Researcher: The target is the type IV pilus biogenesis protein PilP from Pseudidiomarina.

Target sequence: MMTIMTTCLVMSMGSVQATEATLAQLRTSELQERLAQTEAKRLQLELQMAQARHAMQQLRPTPTLTQIEQELAATELVSVVTDATGSVVVLRYRDELIRLRAEQLGAYDLFAEVHPDKVRLKRLGYFRDLPMTELW

Starting minibinder: NNDDLAEPVLLMRATLTQEFEGRTVTIEAARVRRGSKIEVVARIELEGRTVTVFHNPAPYIVEQALREGLSALGVDYDAFIAEVDADA

Here is the predicted structure of the unmutated complex.
């Protein structure tokens, strides 16, 4: 249960729990991690399909979301790049990669606000917060 | 576990100072886990300019994060990495 020890603290408090590595070591571990991430996504998709089939068979009551809320709930944050001029946010929205400049209205009337630990994505009076990690 | 609610865990941190085209580039990068997701965060500095990058899971996530950050500073990733590898 407990070995986030001080891990959130490491990101915010400078704990010595982090493993120091060379940039080359960080880069070379990526292939194995990519394969693991791909397999995890495949399994998650299979689970979602199974859950949808099961829910159809059960006919149980479910909470109703508007279409905009459903689209925001399915949105994935891909990247955020920030410099002195502002931030650029890349999202996967409706299975489309969309590039937004923060604090400006973009495609599909999407509006992104970049905060230290999240991106708040807004559309037509609805919003969803997409978590991100701030570098120390 | 719901990944969005998970607290991030720092897995690995790397720093690099690299001379490139007569300039000093400083990179701090980290691999972070949030629930079942592996993320990358980076900070790149060049001549007093700072770019930070957050990247959610993707193929070759470290390369993508560094490409985005170096590109924002006008640095070609392939040339930069070739210099890094040559000095290694």
């Amino acid at each position: 249960m407990m070995t986030i020890m001080t891990t959130c603290l490491v990101m915010s408090m400078g704990s010595v729990q982090a493993t120091e590595a060379t940039l080359a070591q960080l880069r070379t571990s990526e292939l194995q991690e990519r394969l693991a991430q791909t397999e995890a996504k495949r399994l998650q998709l299979e689970l979602q399909m199974a859950q949808a089939r099961h829910a159809m068979q059960q006919l149980r009551p479910t909470p109703t979301l508007t279409q905009i809320e459903q689209e925001l709930a399915a949105t994935e944050l891909v990247s955020v790049v920030t410099d002195a001029t502002g931030s650029v946010v890349v999202l996967r929205y409706r299975d489309e990669l969309i590039r937004l400049r923060a604090e400006q209205l973009g495609a599909y009337d999407l509006f992104a606000e970049v905060h230290p630990d999240k991106v708040r994505l807004k559309r037509l009076g609805y919003f969803r917060d997409l978590p991100m990690t701030e570098l120390w | 576990n719901n990944d969005d609610l998970a607290e991030p865990v720092l897995l690995m941190r790397a720093t690099l100072t690299q001379e490139f085209e007569g300039r000093t580039v400083t990179i701090e990068a980290a691999r972070v886990r949030r629930g079942s997701k592996i993320e990358v965060v980076a900070r790149i500095e060049l001549e007093g300019r700072t770019v930070t990058v957050f990247h959610n899971p993707a193929p070759y996530i470290v390369e993508q994060a560094l490409r985005e950050g170096l590109s924002a500073l006008g640095v070609d990733y392939d040339a930069f990495i070739a210099e890094v590898d040559a000095d290694a």

Modeller: Every structure and effect on binding here is computed from a prediction of the interface, not measured.

Researcher: What does R31L+R43V+Y60H+D85E do to the binder?

Modeller: Binder R31 touches target L26, S29 and E33, R43 grazes target L135 and W136, Y60 meets target E30 and R34, and D85 salt-bridges target R27. The variant scores far below the start, which remains the template. It docks differently, and of the edited residues only V43 holds a contact, with target L135. Lost polar pairings may contribute.

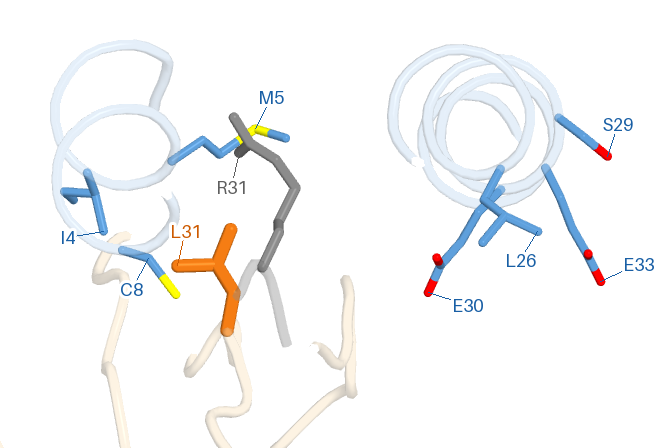
R31L near target L26, S29 and E33, with the old side chain gray, the new orange and the target blue. Throughout, dashed lines are the polar contacts of just the one model drawn; the text counts only contacts that most of the models share.

Researcher: And L10E+Q64I+A72R?

Modeller: Binder L10 rests on target A18, Q64 has no partner, and A72 brushes target V81. The modelled interaction gets stronger, making this the template. Binder R72 lies against target V81, despite the like charge of target R101 nearby, while E10 and I64 make no lasting contact. Arginine's reach may help, but no edit is isolated.

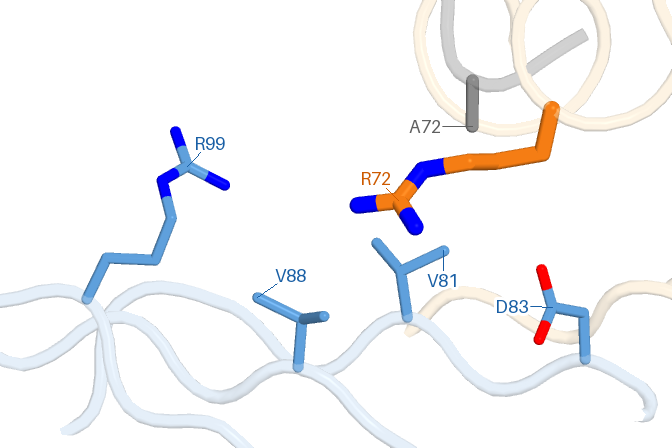
A72R beside target V81, D83, V88 and R99.

Researcher: What about L11W+E28K+I38V+A42P?

Modeller: Binder E28 hydrogen-bonds to target W136 and I38 touches target Q37. L11 skims target A18 and T19, and A42 target L135 and W136. This scores far below the template, with no reliable placement. Proline lacks a backbone NH and may disrupt the binder's third strand.

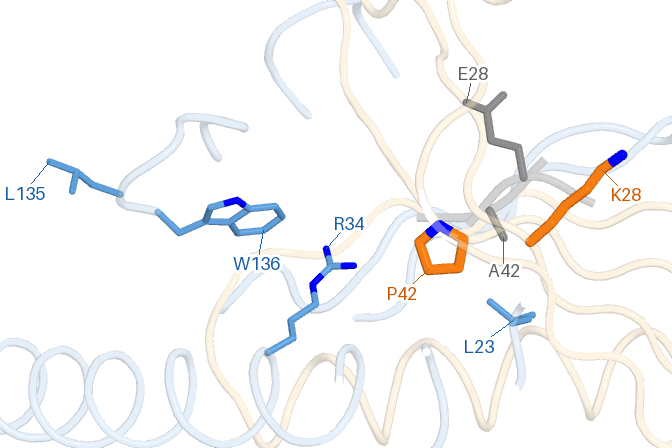
E28K and A42P with target L23, R34, L135 and W136.

Researcher: How does T52N+H55F fare?

Modeller: Binder T52 pairs its backbone with target T82, and H55 sits against target S79. The modelled interaction weakens. Both contacts survive and N52 adds target L135, but binder F54 and N56 lose packing against target T133 and L77 respectively, suggesting a poorer fit along the fourth strand.

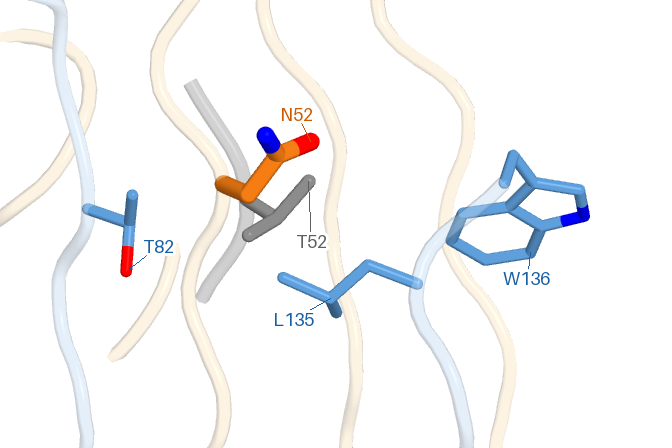
T52N near target T82, L135 and W136.

Researcher: And R34D+P59T+E68Q?

Modeller: Binder R34 touches target P131 and hydrogen-bonds to target M132 and T133. P59 grazes target E30 and R34, and E68 target S79 and V81. The variant scores far below the template. Its placement is too uncertain for contacts to explain why.

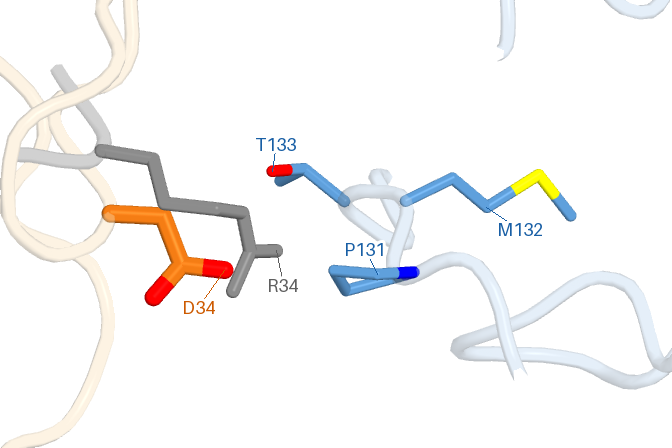
R34D laid onto the earlier pose, beside target P131, M132 and T133.

Researcher: What happens with N1Q+L11F+R43N+F54Y?

Modeller: Binder N1 is free, L11 skims target A18 and T19, R43 touches target W136, and F54 nestles among target L77, V80, M132 and T133. The modelled interaction gets much weaker. Y54 and N43 keep those partners and F11 bonds to target T19's backbone, while binder R34 loses target P131 and T133. Burying tyrosine's hydroxyl could be costly, though the other edits cloud that inference.

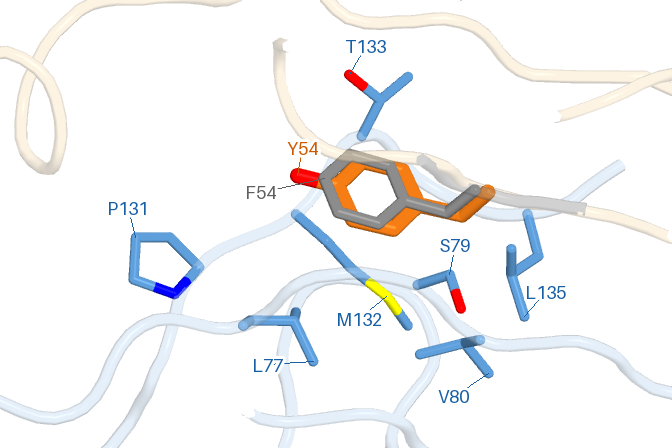
F54Y among target L77, V80, M132 and T133.

Researcher: And F54W+N56A?

Modeller: Binder F54 occupies that same pocket, while N56, in the following loop, hydrogen-bonds to the backbone of target L77 and V78. This scores above the template and replaces it. W54 keeps the pocket contacts and adds target V78 and S79, and A56 retains the backbone bond to target V78. The larger ring plausibly fills this mostly hydrophobic site better, although alanine may contribute.

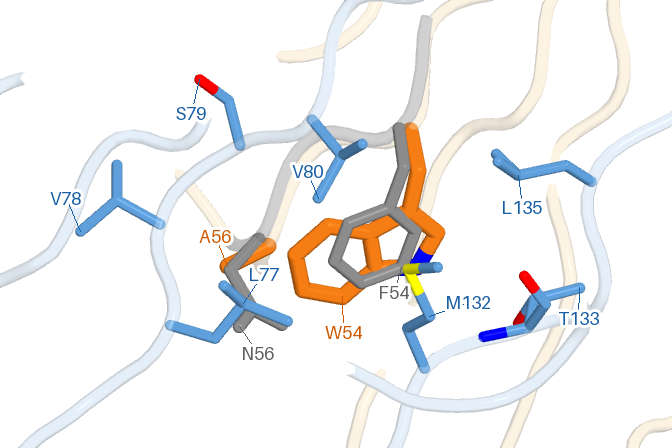
F54W and N56A with target L77 to V80, M132 and T133.

Researcher: What about P8K+E28K+Y60F+V62R?

Modeller: Binder P8 and Y60 lightly touch target T133 and E30 respectively, E28 meets target W136, and V62, on the first helix, meets target L26 and R27. The modelled interaction strengthens, and these edits join the template. In a shifted pose, K8 contacts target T133, R62 reaches target L9, K28 only grazes target W136, and F60 is free. Binder E39, I61 and E68 gain target M132, V78 and V88 respectively, so the benefit may come from overall reseating.

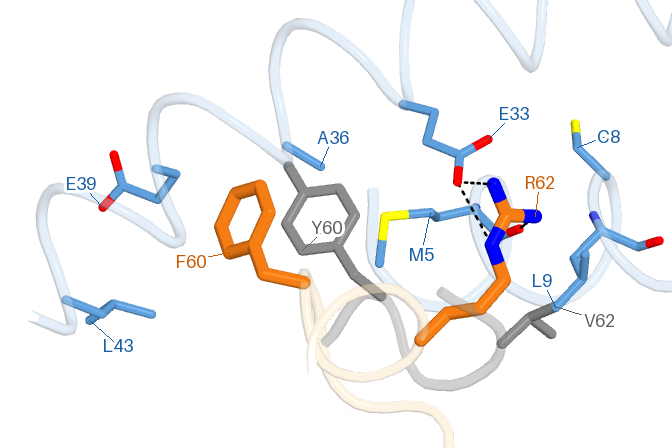
V62R and Y60F with target L9, E33 and A36, the old binder laid onto the new pose.

Researcher: How about D4E+L16K+A29E+R34A?

Modeller: Binder D4 and R34 contact target P131, L16 touches target M13, and A29 brushes target W136. It scores about level with the template, which stays. The pose shifts and the edited residues make glancing contacts at most, suggesting the old ones are dispensable here.

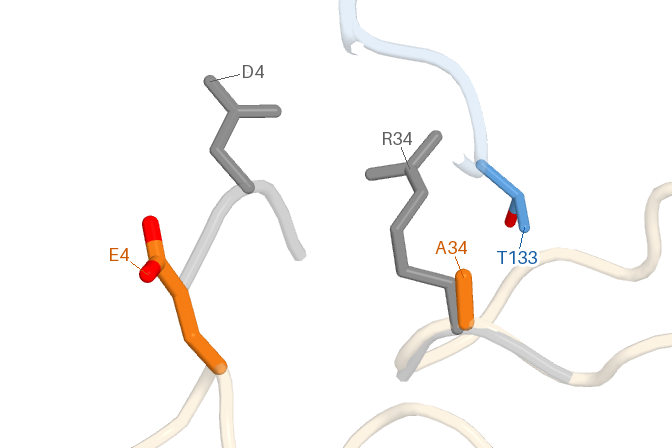
R34A and D4E with target T133, the old binder laid onto the new pose.

Researcher: And I27V+F60V?

Modeller: Binder I27, on the second strand, leans on target M13, while F60 has no steady partner. The variant scores far below the template. The binder shifts, and neither valine holds a contact. Lost packing against methionine may matter, as may an indirect role for F60 in shaping its loop.

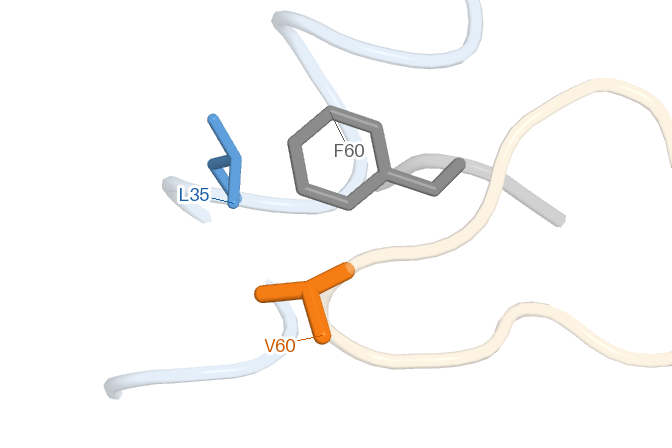
F60V with target L35, the old binder overlaid on the new pose.

Researcher: What does V40Y+A42W+P59V+R62K do?

Modeller: Binder V40 and P59 lack target partners, A42 skims target W136, and R62 touches target L9. The modelled interaction becomes much weaker. Docking changes, and among the new residues only V59 makes contact, with target E39. Two bulky rings may distort the third strand.

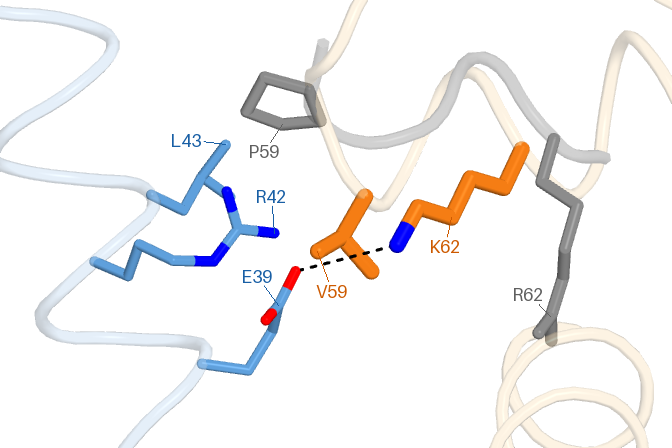
R62K and P59V with target E39, R42 and L43, the old binder laid onto the new pose.

Researcher: And P59A+E68D+R72K+Y77M?

Modeller: Binder E68 lies against target V81 and V88 and salt-bridges target R99. R72 salt-bridges target D83 and bonds to target G86's backbone, while P59 and Y77 lack partners. This scores below the template. With the pose shifted, K72 keeps its bridge but lacks the backbone bond, A59 grazes target E30, and D68 merely brushes target V81. Aspartate may be too short to reach target R99.

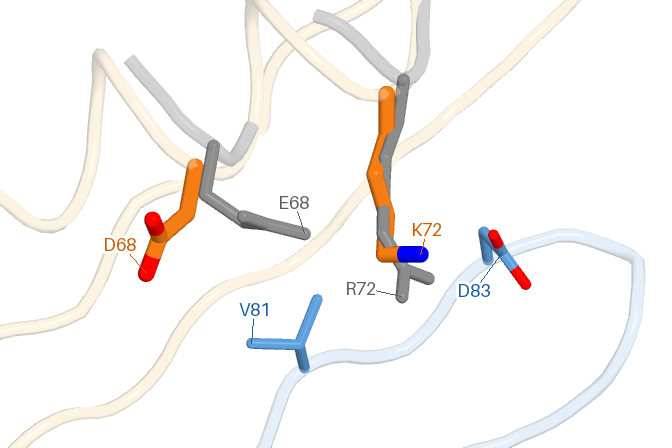
R72K and E68D near target V81 and D83, the old binder overlaid on the new pose.

Researcher: What about A14K+E39L+P59R+D85Y?

Modeller: Binder A14 touches target M13, and E39 touches target M132 and hydrogen-bonds to target T133. P59 and D85 are unengaged. The modelled interaction weakens greatly. The pose shifts, L39 only skims target T133, and the other new residues hold no contact. Leucine cannot make glutamate's side-chain hydrogen bonds, a likely part of the loss.

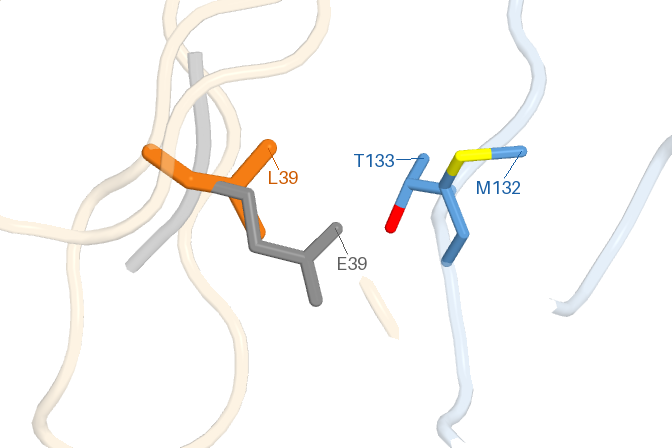
E39L beside target M132 and T133.

Researcher: And E68V+Y77M?

Modeller: Binder E68 contacts target V81, V88 and R99, while Y77, on the second helix, has no partner. The variant scores below the template. In a shifted pose, V68 keeps only target V81. The missing salt bridge is again a plausible cause, but Y77M accompanies both this edit and E68D, so it could be responsible too.

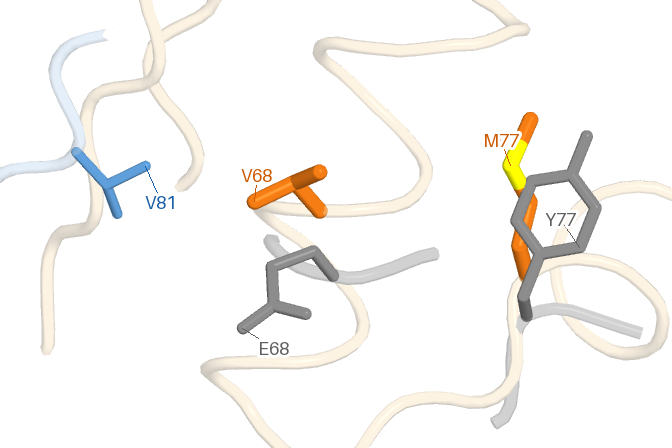
E68V and Y77M with target V81, the old binder laid onto the new pose.

Researcher: How does V53F+A56P+A58I+I81V fare?

Modeller: Binder V53 rests on target V81, A56 pairs its backbone with target V78, and A58 and I81 lack partners. The modelled interaction gets weaker. The pose shifts and F53 still meets target V81, but P56 loses the backbone bond and binder H55 leaves target S79. Proline probably frays the strand pairing.

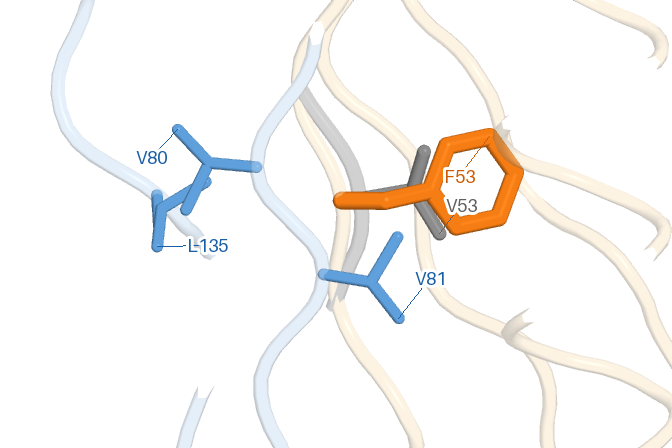
V53F near target V80, V81 and L135.

Researcher: And I27D+H55E+E63K?

Modeller: Binder I27 touches target M13, H55 touches target S79, and E63 is free. This scores far below the template. After a shift, D27 only grazes target L23 and E55 target V78 and S79, while K63 stays free. A carboxylate likely suits the hydrophobic contact at position 27 poorly.

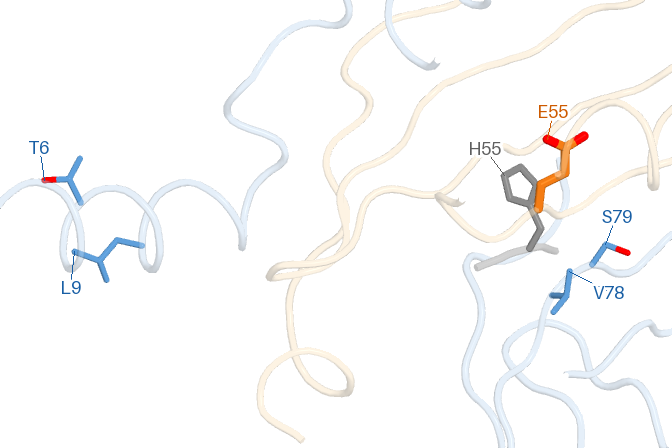
H55E with target T6, L9, V78 and S79.

Researcher: Which design is best overall?

Modeller: The template carrying P8K+L10E+E28K+F54W+N56A+Y60F+V62R+Q64I+A72R scores far above the start, with a confidently predicted interface.

Its sequence: NNDDLAEKVELMRATLTQEFEGRTVTIKAARVRRGSKIEVVARIELEGRTVTVWHAPAPFIREIALREGLSRLGVDYDAFIAEVDADA

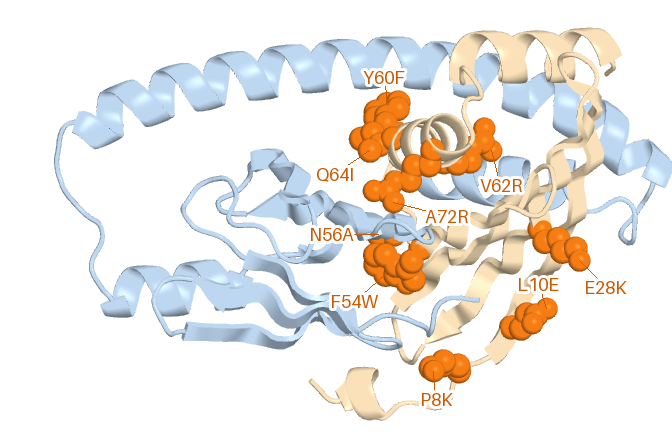
The whole final complex, target pale blue and binder pale orange, with side chains that differ from the start as orange spheres.

Researcher: What does this target want from a binder?

Modeller: The predictions favor a strand whose backbone at binder positions 52, 54 and 56 pairs with target T82, V80 and V78, with tryptophan at 54 reaching target L77 and M132. Around it, they favor binder E39 hydrogen-bonding to target T133, hydrophobic I27 against target M13, and the long, charged E68 and R72 opposite target R99 and D83.

They disfavor proline at binder position 42 or 56, bulky rings at 40 and 42, shorter side chains at 27 or 68, and a nonpolar one at 39. Because the edits come in groups, each preference is an inference.